# Fitting a minibinder to a LysR family regulator

How does a small protein satisfy two kinds of surface at once? Part of our site is an exposed strand, with backbone groups that need hydrogen bonds and greasy side chains that need cover. Beside it lie helices where acidic, basic and hydrophobic residues mingle. A binder has to pay for the water it displaces from both.

The target was a LysR family transcriptional regulator from Bacillota. Every structure and binding outcome here was computed, and none was measured in an assay.

Here is the target: MELRQLSYFTTIVNEGNISQAAKKLNISQPPLSHQMKLLEAELGVTLFERGSRHIRLTPAGKTFYDRALAILDLSQTARTELTAQKQEIQGVVRLGIISSAVDL

And here is the starting minibinder, 65 residues long: QITLPDGSKYFEFDLNMNFTGGSEKDFFRAVFRRARRAANKSNYSEADKRAIYRTASLMDDIVDQ

Backbone model:
Amino acid sequence: MELRQLSYFTTIVNEGNISQAAKKLNISQPPLSHQMKLLEAELGVTLFERGSRHIRLTPAGKTFYDRALAILDLSQTARTELTAQKQEIQGVVRLGIISSAVDL
Amino acid sequence: QITLPDGSKYFEFDLNMNFTGGSEKDFFRAVFRRARRAANKSNYSEADKRAIYRTASLMDDIVDQ
């Protein structure tokens, strides 16, 4: 399991379709799809629901998405700690998101 | 969540942050990653989750400019 595979997986979920994820990752769709099949085979689970128009996560996919986001966050934190003055900032951020209906 | 008069939706998250140094860009990326994690764990509909994920992705793109 590689950090690249986690980045690919989370990008597919974030974008909501594999074509847009491939564009954001600056790769073609076939290698992106291939890496997802390898990831599912390594994990021994299915991450995406079949037959959905939109990307939908299986229950295992929802668990892995949370863990993948946490791993990628920790990877970035580790790099930041090597190059920046360490100052831990703790607190609660209240974030409001306004989203227009974009379903097609 | 709240549906506004124009049909748009408002989602609010209280995000517990434990951020170690870095740029403002890194901080905002961490915030939006936490928001995605909160949305993923929520009882929001799948369509609402997709909207949240997509909005956070657009915000990441803005931060990267």

The binder's second strand paired with target residues 89 to 99, while its two helices lay mainly against the target's helical region. A script chose the mutations, making each variant from the best design so far, which I'll call the working design. Mutated residues always belong to the binder, and the partners they touch belong to the target.

## F13Q

Let's begin in the pairing strand, where binder Phe13 made a backbone hydrogen bond with target Leu95 and rested against Ile97. Glutamine here was predicted to weaken binding, and was not kept.

The variant could not be placed reliably on the target, so I have no new contacts to describe. Plausibly, a polar amide was a poor substitute for a ring covering isoleucine.

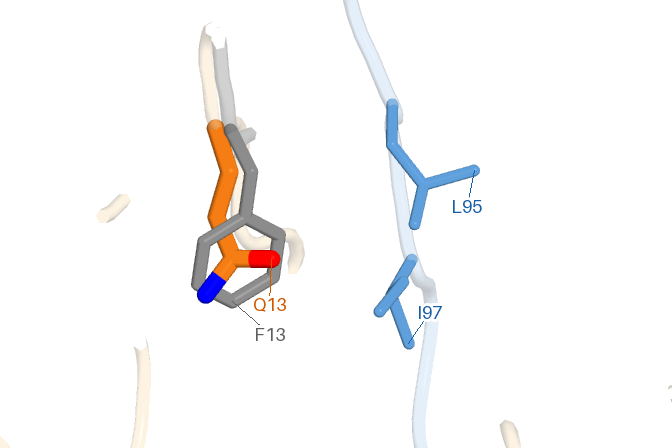
F13Q beside target Leu95 and Ile97, with the old side chain gray, the new one orange and target residues blue. In every panel, a dashed line is a polar contact in that particular model; only those that persist from model to model count as bonds in the text.

## F19L and N40D

Further along the strand, Phe19 paired with and packed against target Ile89. Asn40, in the first helix, hydrogen-bonded to the backbone of target Lys62 and touched Tyr65. With both replaced, the design was predicted to bind far more weakly, and the starting sequence stayed.

Again, no trustworthy arrangement emerged. Aspartate cannot donate a hydrogen bond as asparagine does, and its charge might repel target Asp66, but we cannot separate the two mutations.

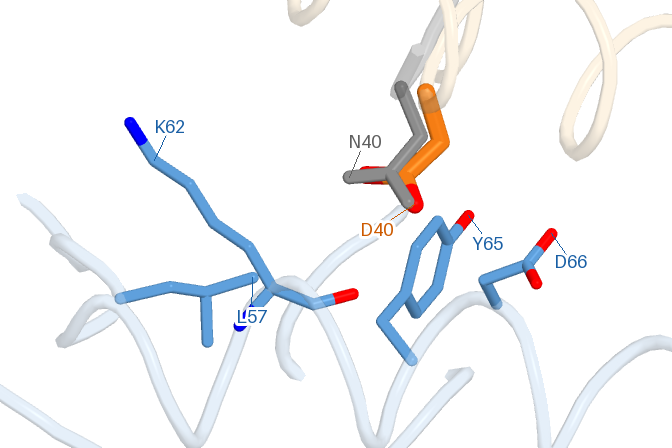
N40D with target Leu57, Lys62, Tyr65 and Asp66.

## F19N and R50M

This variant also replaced the ring on target Ile89, along with Arg50, which reached from the second helix to target His54. Predicted binding was about the same, so the working design stood.

Asn19 preserved the backbone pairing without the packing, and Met50 only grazed target Val13 and Gly16. Nearby, binder Asn18 and Thr20 gained hydrogen bonds while Gly21 lost its own, so gains and losses may have cancelled.

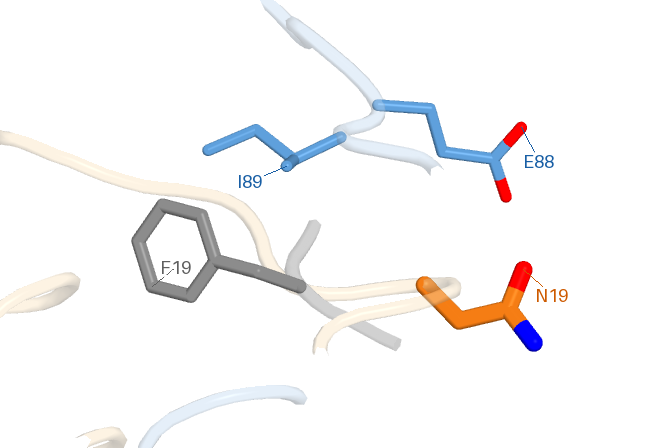
F19N beside target Glu88 and Ile89.

## R50F

What if Arg50 alone, still lying against target His54, became phenylalanine? The mutation was predicted to be harmless, with no advantage to carry forward. The ring settled against target Val13 and Ile55, apparently exchanging one patch of contact for another of similar worth.

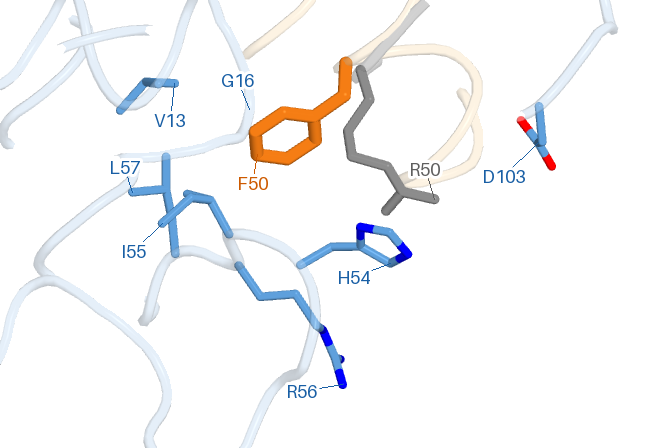
R50F among target residues including Val13, His54 and Ile55.

## R36M, R50Y and D60E

In the first helix, Arg36 touched and hydrogen-bonded to target Asn14. In the second, Arg50 met target His54, while Asp60 had no lasting partner. Together, these mutations were predicted to strengthen binding, and this became the working design.

Met36 lay against target Asn14 and Leu69. Tyr50 leaned on target Arg56 and hydrogen-bonded to the Leu57 backbone, while Glu60 remained unengaged. Tyrosine's hydroxyl offers a bond that phenylalanine cannot, which is a tempting explanation, but the credit belongs to the group.

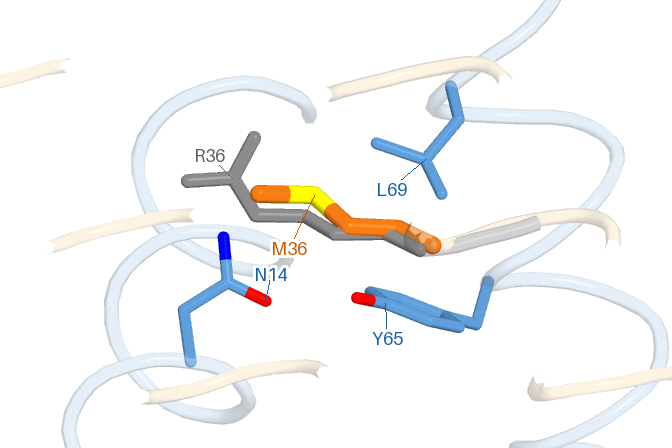
R36M with target Asn14, Tyr65 and Leu69.

## M17Y, N18W and F19M

Back on the strand, Met17 paired with target Gly91 and covered Val93, Asn18 touched target Gln90, and Phe19 paired with target Ile89. Rewriting this stretch was predicted to be harmful, and the variant was dropped.

The backbone bonds survived, and Trp18 still met Gln90, but Tyr17 lay against Ile89 instead of Val93. Losing methionine's flexible fit may have mattered, although binder Phe27 picked up contact with Val93.

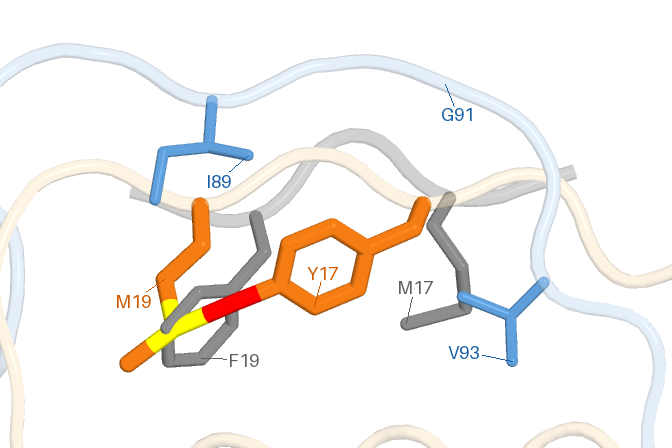
M17Y and F19M along target Ile89, Gly91 and Val93.

## F32L and R54L

Next, a residue in each helix became leucine. By now Phe32 only brushed target Leu95, and Arg54 lightly touched target Asn14 and Glu15. The variant was predicted to bind about as tightly as before and was not adopted.

Leu32 stayed at the fringe of Leu95, and Leu54 rested on Glu15. Probably neither original side chain had contributed much.

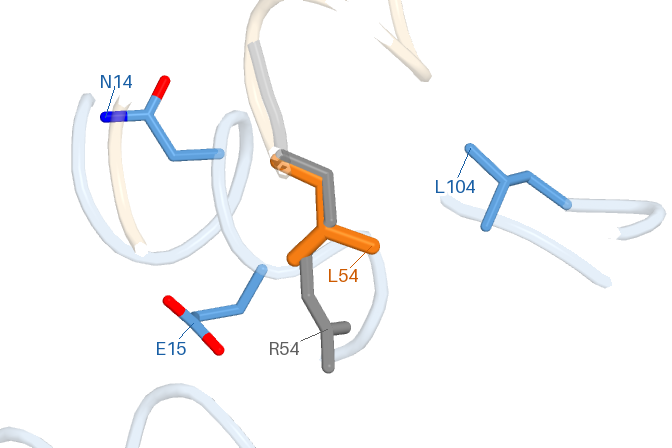
R54L near target Asn14, Glu15 and Leu104.

## R37S

Arg37, in the first helix, formed a salt bridge with target Asp66 and lay across Leu69 and Ala70. Shortening it to serine was predicted to weaken binding, so arginine stayed.

Ser37 still hydrogen-bonded to Asp66. But arginine supplies both a charged tip and a long stem for packing, and a small hydroxyl presumably made up for neither.

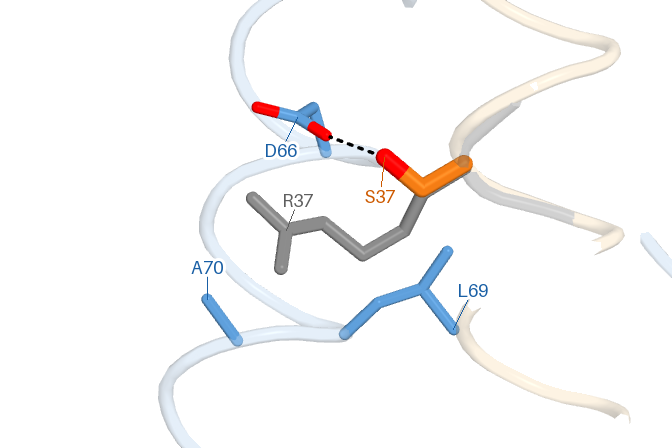
R37S facing target Asp66, Leu69 and Ala70.

## F19N and Y50M

Here the mutations replaced Phe19, paired with target Ile89, and Tyr50, which engaged target Arg56 and the Leu57 backbone. The result was predicted to bind more weakly and was set aside.

Asn19 kept the pairing, while Met50 merely skimmed target Val13, Gly16 and Ile55. Remember that these same replacements made little difference when position 50 began as arginine. That points toward the loss of tyrosine, though the two backgrounds also differed elsewhere.

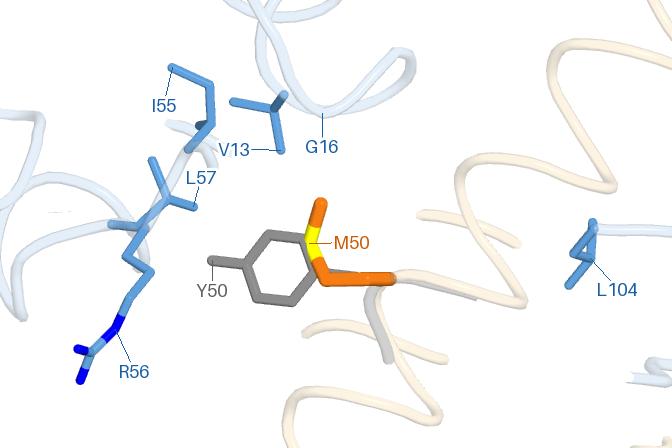
Y50M with target residues including Val13, Ile55, Arg56 and Leu57.

## E46R

Now consider a charge reversal in the second helix, where Glu46 formed a salt bridge with target Lys62. The mutation was predicted to be harmful, and glutamate was retained.

Arg46 touched target Arg56, bringing positive charges together. Trading an attraction for a repulsion is the likely cost.

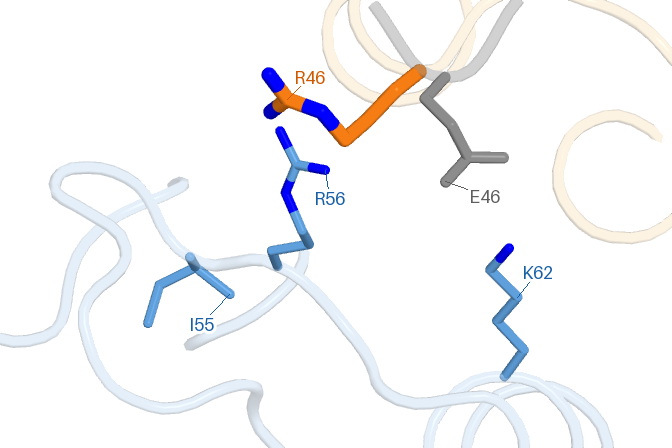
E46R near target Ile55, Arg56 and Lys62.

## R33N and L58R

Arg33, in the first helix, rested against target Leu72 at this stage, and Leu58, in the second, had no consistent partner. With both mutations the design was predicted to bind more tightly, and it became the working design.

Asn33 hydrogen-bonded to the backbone of target Leu69 and fitted against Leu69 and Asp73. Arg58 found a salt bridge with target Asp103. Either the compact polar fit or the new charge pair could explain the gain.

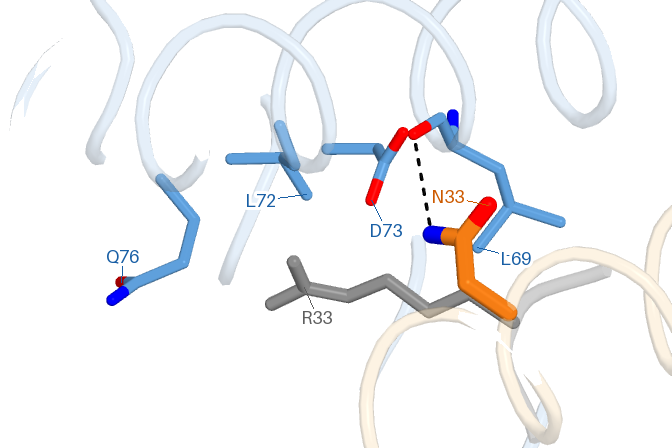
R33N beside target Leu69, Leu72, Asp73 and Gln76.

## K9E

Lys9, in the pairing strand, shared a backbone hydrogen bond with target Ser99. Reversing its charge was predicted to leave binding essentially unchanged, and lysine remained. Glu9 made the same bond, which suggests that this position worked mainly through its backbone.

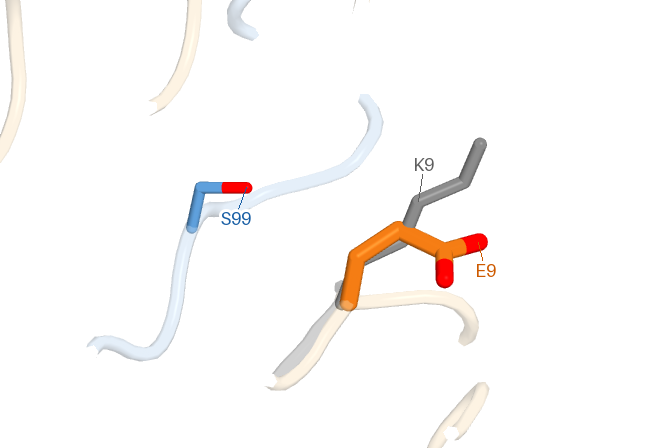
K9E opposite target Ser99.

## A56L

Ala56, in the second helix, just reached target Ile97. Leucine in its place was predicted to be helpful and joined the working design.

Leu56 packed against Ile97, and binder Phe11 now did too. Because this mutation came alone, we can give it the credit. The larger hydrophobic side chain probably filled space around the isoleucine, though contacts also shifted elsewhere, including a restored salt bridge from binder Glu12 to target Arg94.

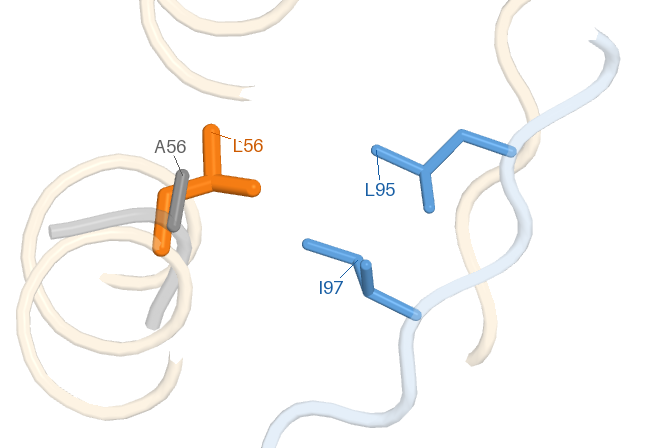
A56L with target Leu95 and Ile97.

## N33R and Y50Q

Asn33 had been engaging target Leu69 and Asp73, and Tyr50 target Arg56 and Leu57. Returning the former to arginine and making the latter glutamine was predicted to weaken binding, so neither mutation was kept.

Arg33 went back to target Leu72. Gln50 hydrogen-bonded to the backbones of target Val13 and Asn14 and touched Gly16. These new contacts apparently did not repay what was given up.

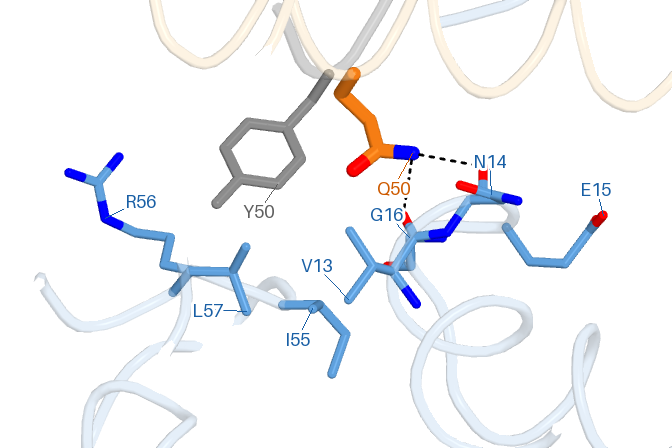
Y50Q among target residues including Val13, Asn14, Arg56 and Leu57.

## G21Q and R37N

Gly21, in the loop after the pairing strand, made a backbone hydrogen bond with target Gln87. Arg37 held target Asp66, Leu69 and Ala70. This variant was predicted to bind far more weakly and was discarded.

Gln21 lost the backbone bond, and Asn37 hydrogen-bonded to Asp66 without the salt bridge or packing. That echoes serine at position 37. The loop may also have needed glycine's unusual backbone freedom, but that mutation was never tried alone.

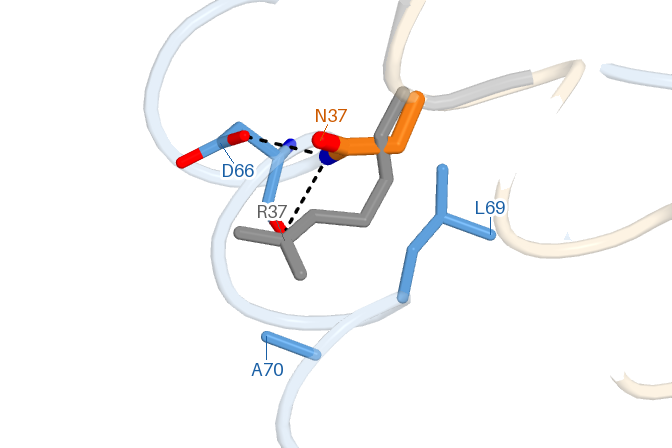
R37N facing target Asp66, Leu69 and Ala70.

## G7W, F27M and R58Y

Gly7, in the strand, brushed target Ala101, and Phe27, in the first helix, brushed target Val93. Arg58 by now formed its salt bridge with target Glu15, close to Lys24. The combination was predicted to be harmful, leaving the working design as it was.

Trp7 paired with the Ala101 backbone and touched target Ser100 and Val102, but Met27 and Tyr58 had no stable partners. Perhaps the lost salt bridge outweighed the added contacts.

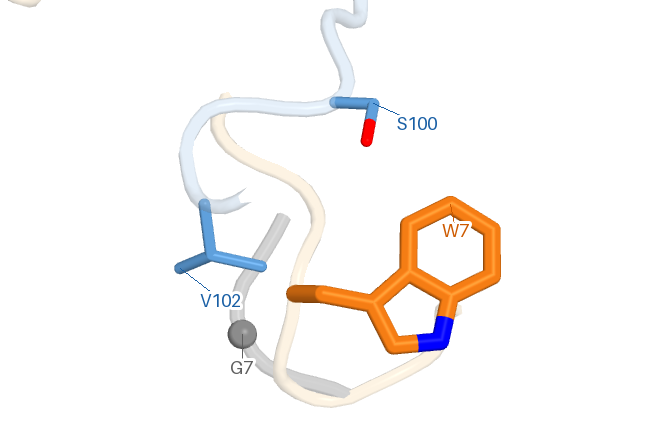
G7W beside target Ser100 and Val102.

## Y50W

This time Tyr50 alone changed, from its place against target Arg56 and the Leu57 backbone. With tryptophan, the design was predicted to bind more weakly, so tyrosine stayed.

Trp50 lay against target Gly16 instead, and binder Arg58 lost its salt bridge with target Glu15. An aromatic ring was seemingly not enough, and tyrosine's size and hydroxyl probably suited this loop better.

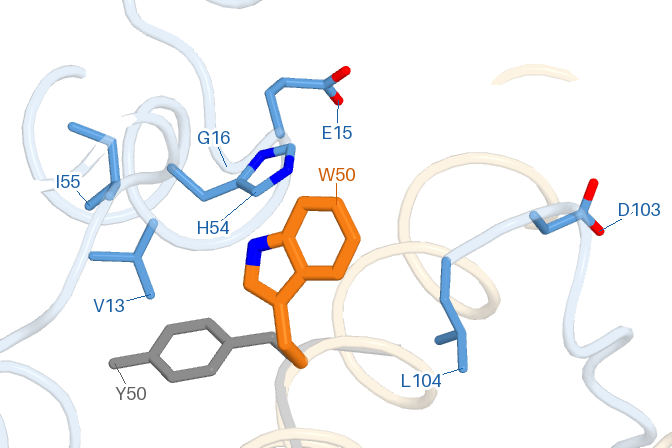
Y50W among target residues including Val13, Glu15, Gly16 and Ile55.

## D14G and F27Y

Asp14, in the strand, touched target Val92 and formed a salt bridge with Arg94, while Phe27 grazed target Val93. Together the mutations were predicted to make little difference to binding, and they were not carried forward.

Gly14 lost the salt bridge, and Tyr27 gained packing against target Ile89. These may have offset each other, or both may have been minor.

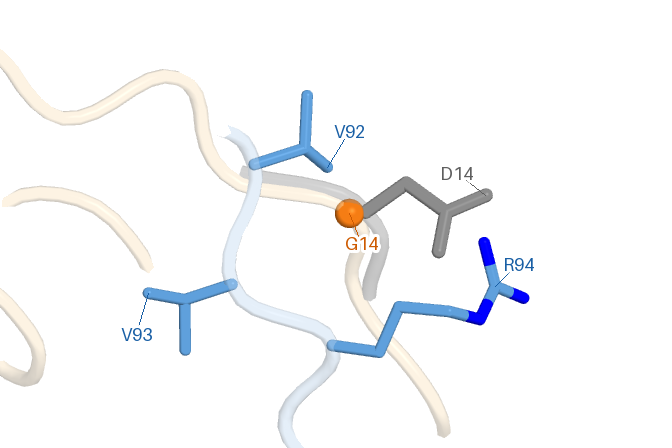
D14G opposite target Val92, Val93 and Arg94.

## The design with R33N, R36M, R50Y, A56L, L58R and D60E

The best design overall was the one completed by A56L. It was predicted to bind far more tightly than the starting design, with a confidently modelled interface.

Here is its sequence: QITLPDGSKYFEFDLNMNFTGGSEKDFFRAVFNRAMRAANKSNYSEADKYAIYRTLSRMEDIVDQ

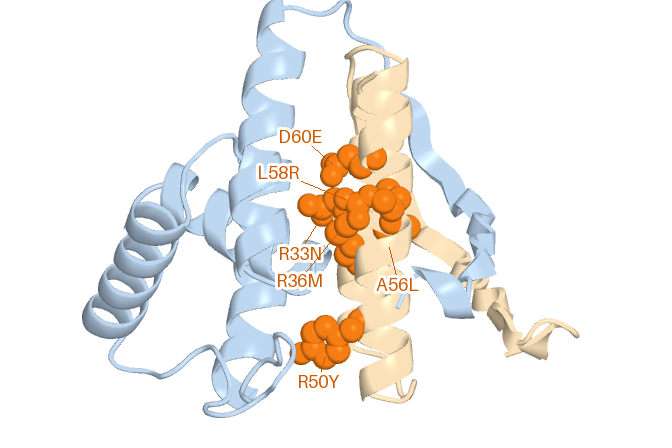
The final complex, with the target pale blue, the binder pale orange and side chains that differ from the start as orange spheres.

So what does this target want? The predictions favored a binder strand paired along target residues 89 to 99, with hydrophobic cover for target Ile97 from binder Phe11, Phe13 and Leu56. They favored a long, positive side chain at binder position 37, reaching target Asp66, and an acid at position 46, facing target Lys62. At position 50 they preferred tyrosine, which could both pack against target Arg56 and bond to the Leu57 backbone.

Binder Asn33, Met36 and Arg58 belonged to favorable combinations, although none was tested alone. Gly21 and Asn40 look worth preserving, since each was replaced in a pair that sharply weakened predicted binding. There appeared to be more freedom at binder positions 9, 14, 32 and 54.

The predictions argued against a polar amide at binder position 13, a short neutral residue at 37, a positive charge at 46 and tryptophan at 50. Above all, they favored keeping the backbone pairing intact while matching each side chain's reach and chemistry to the patch it faced.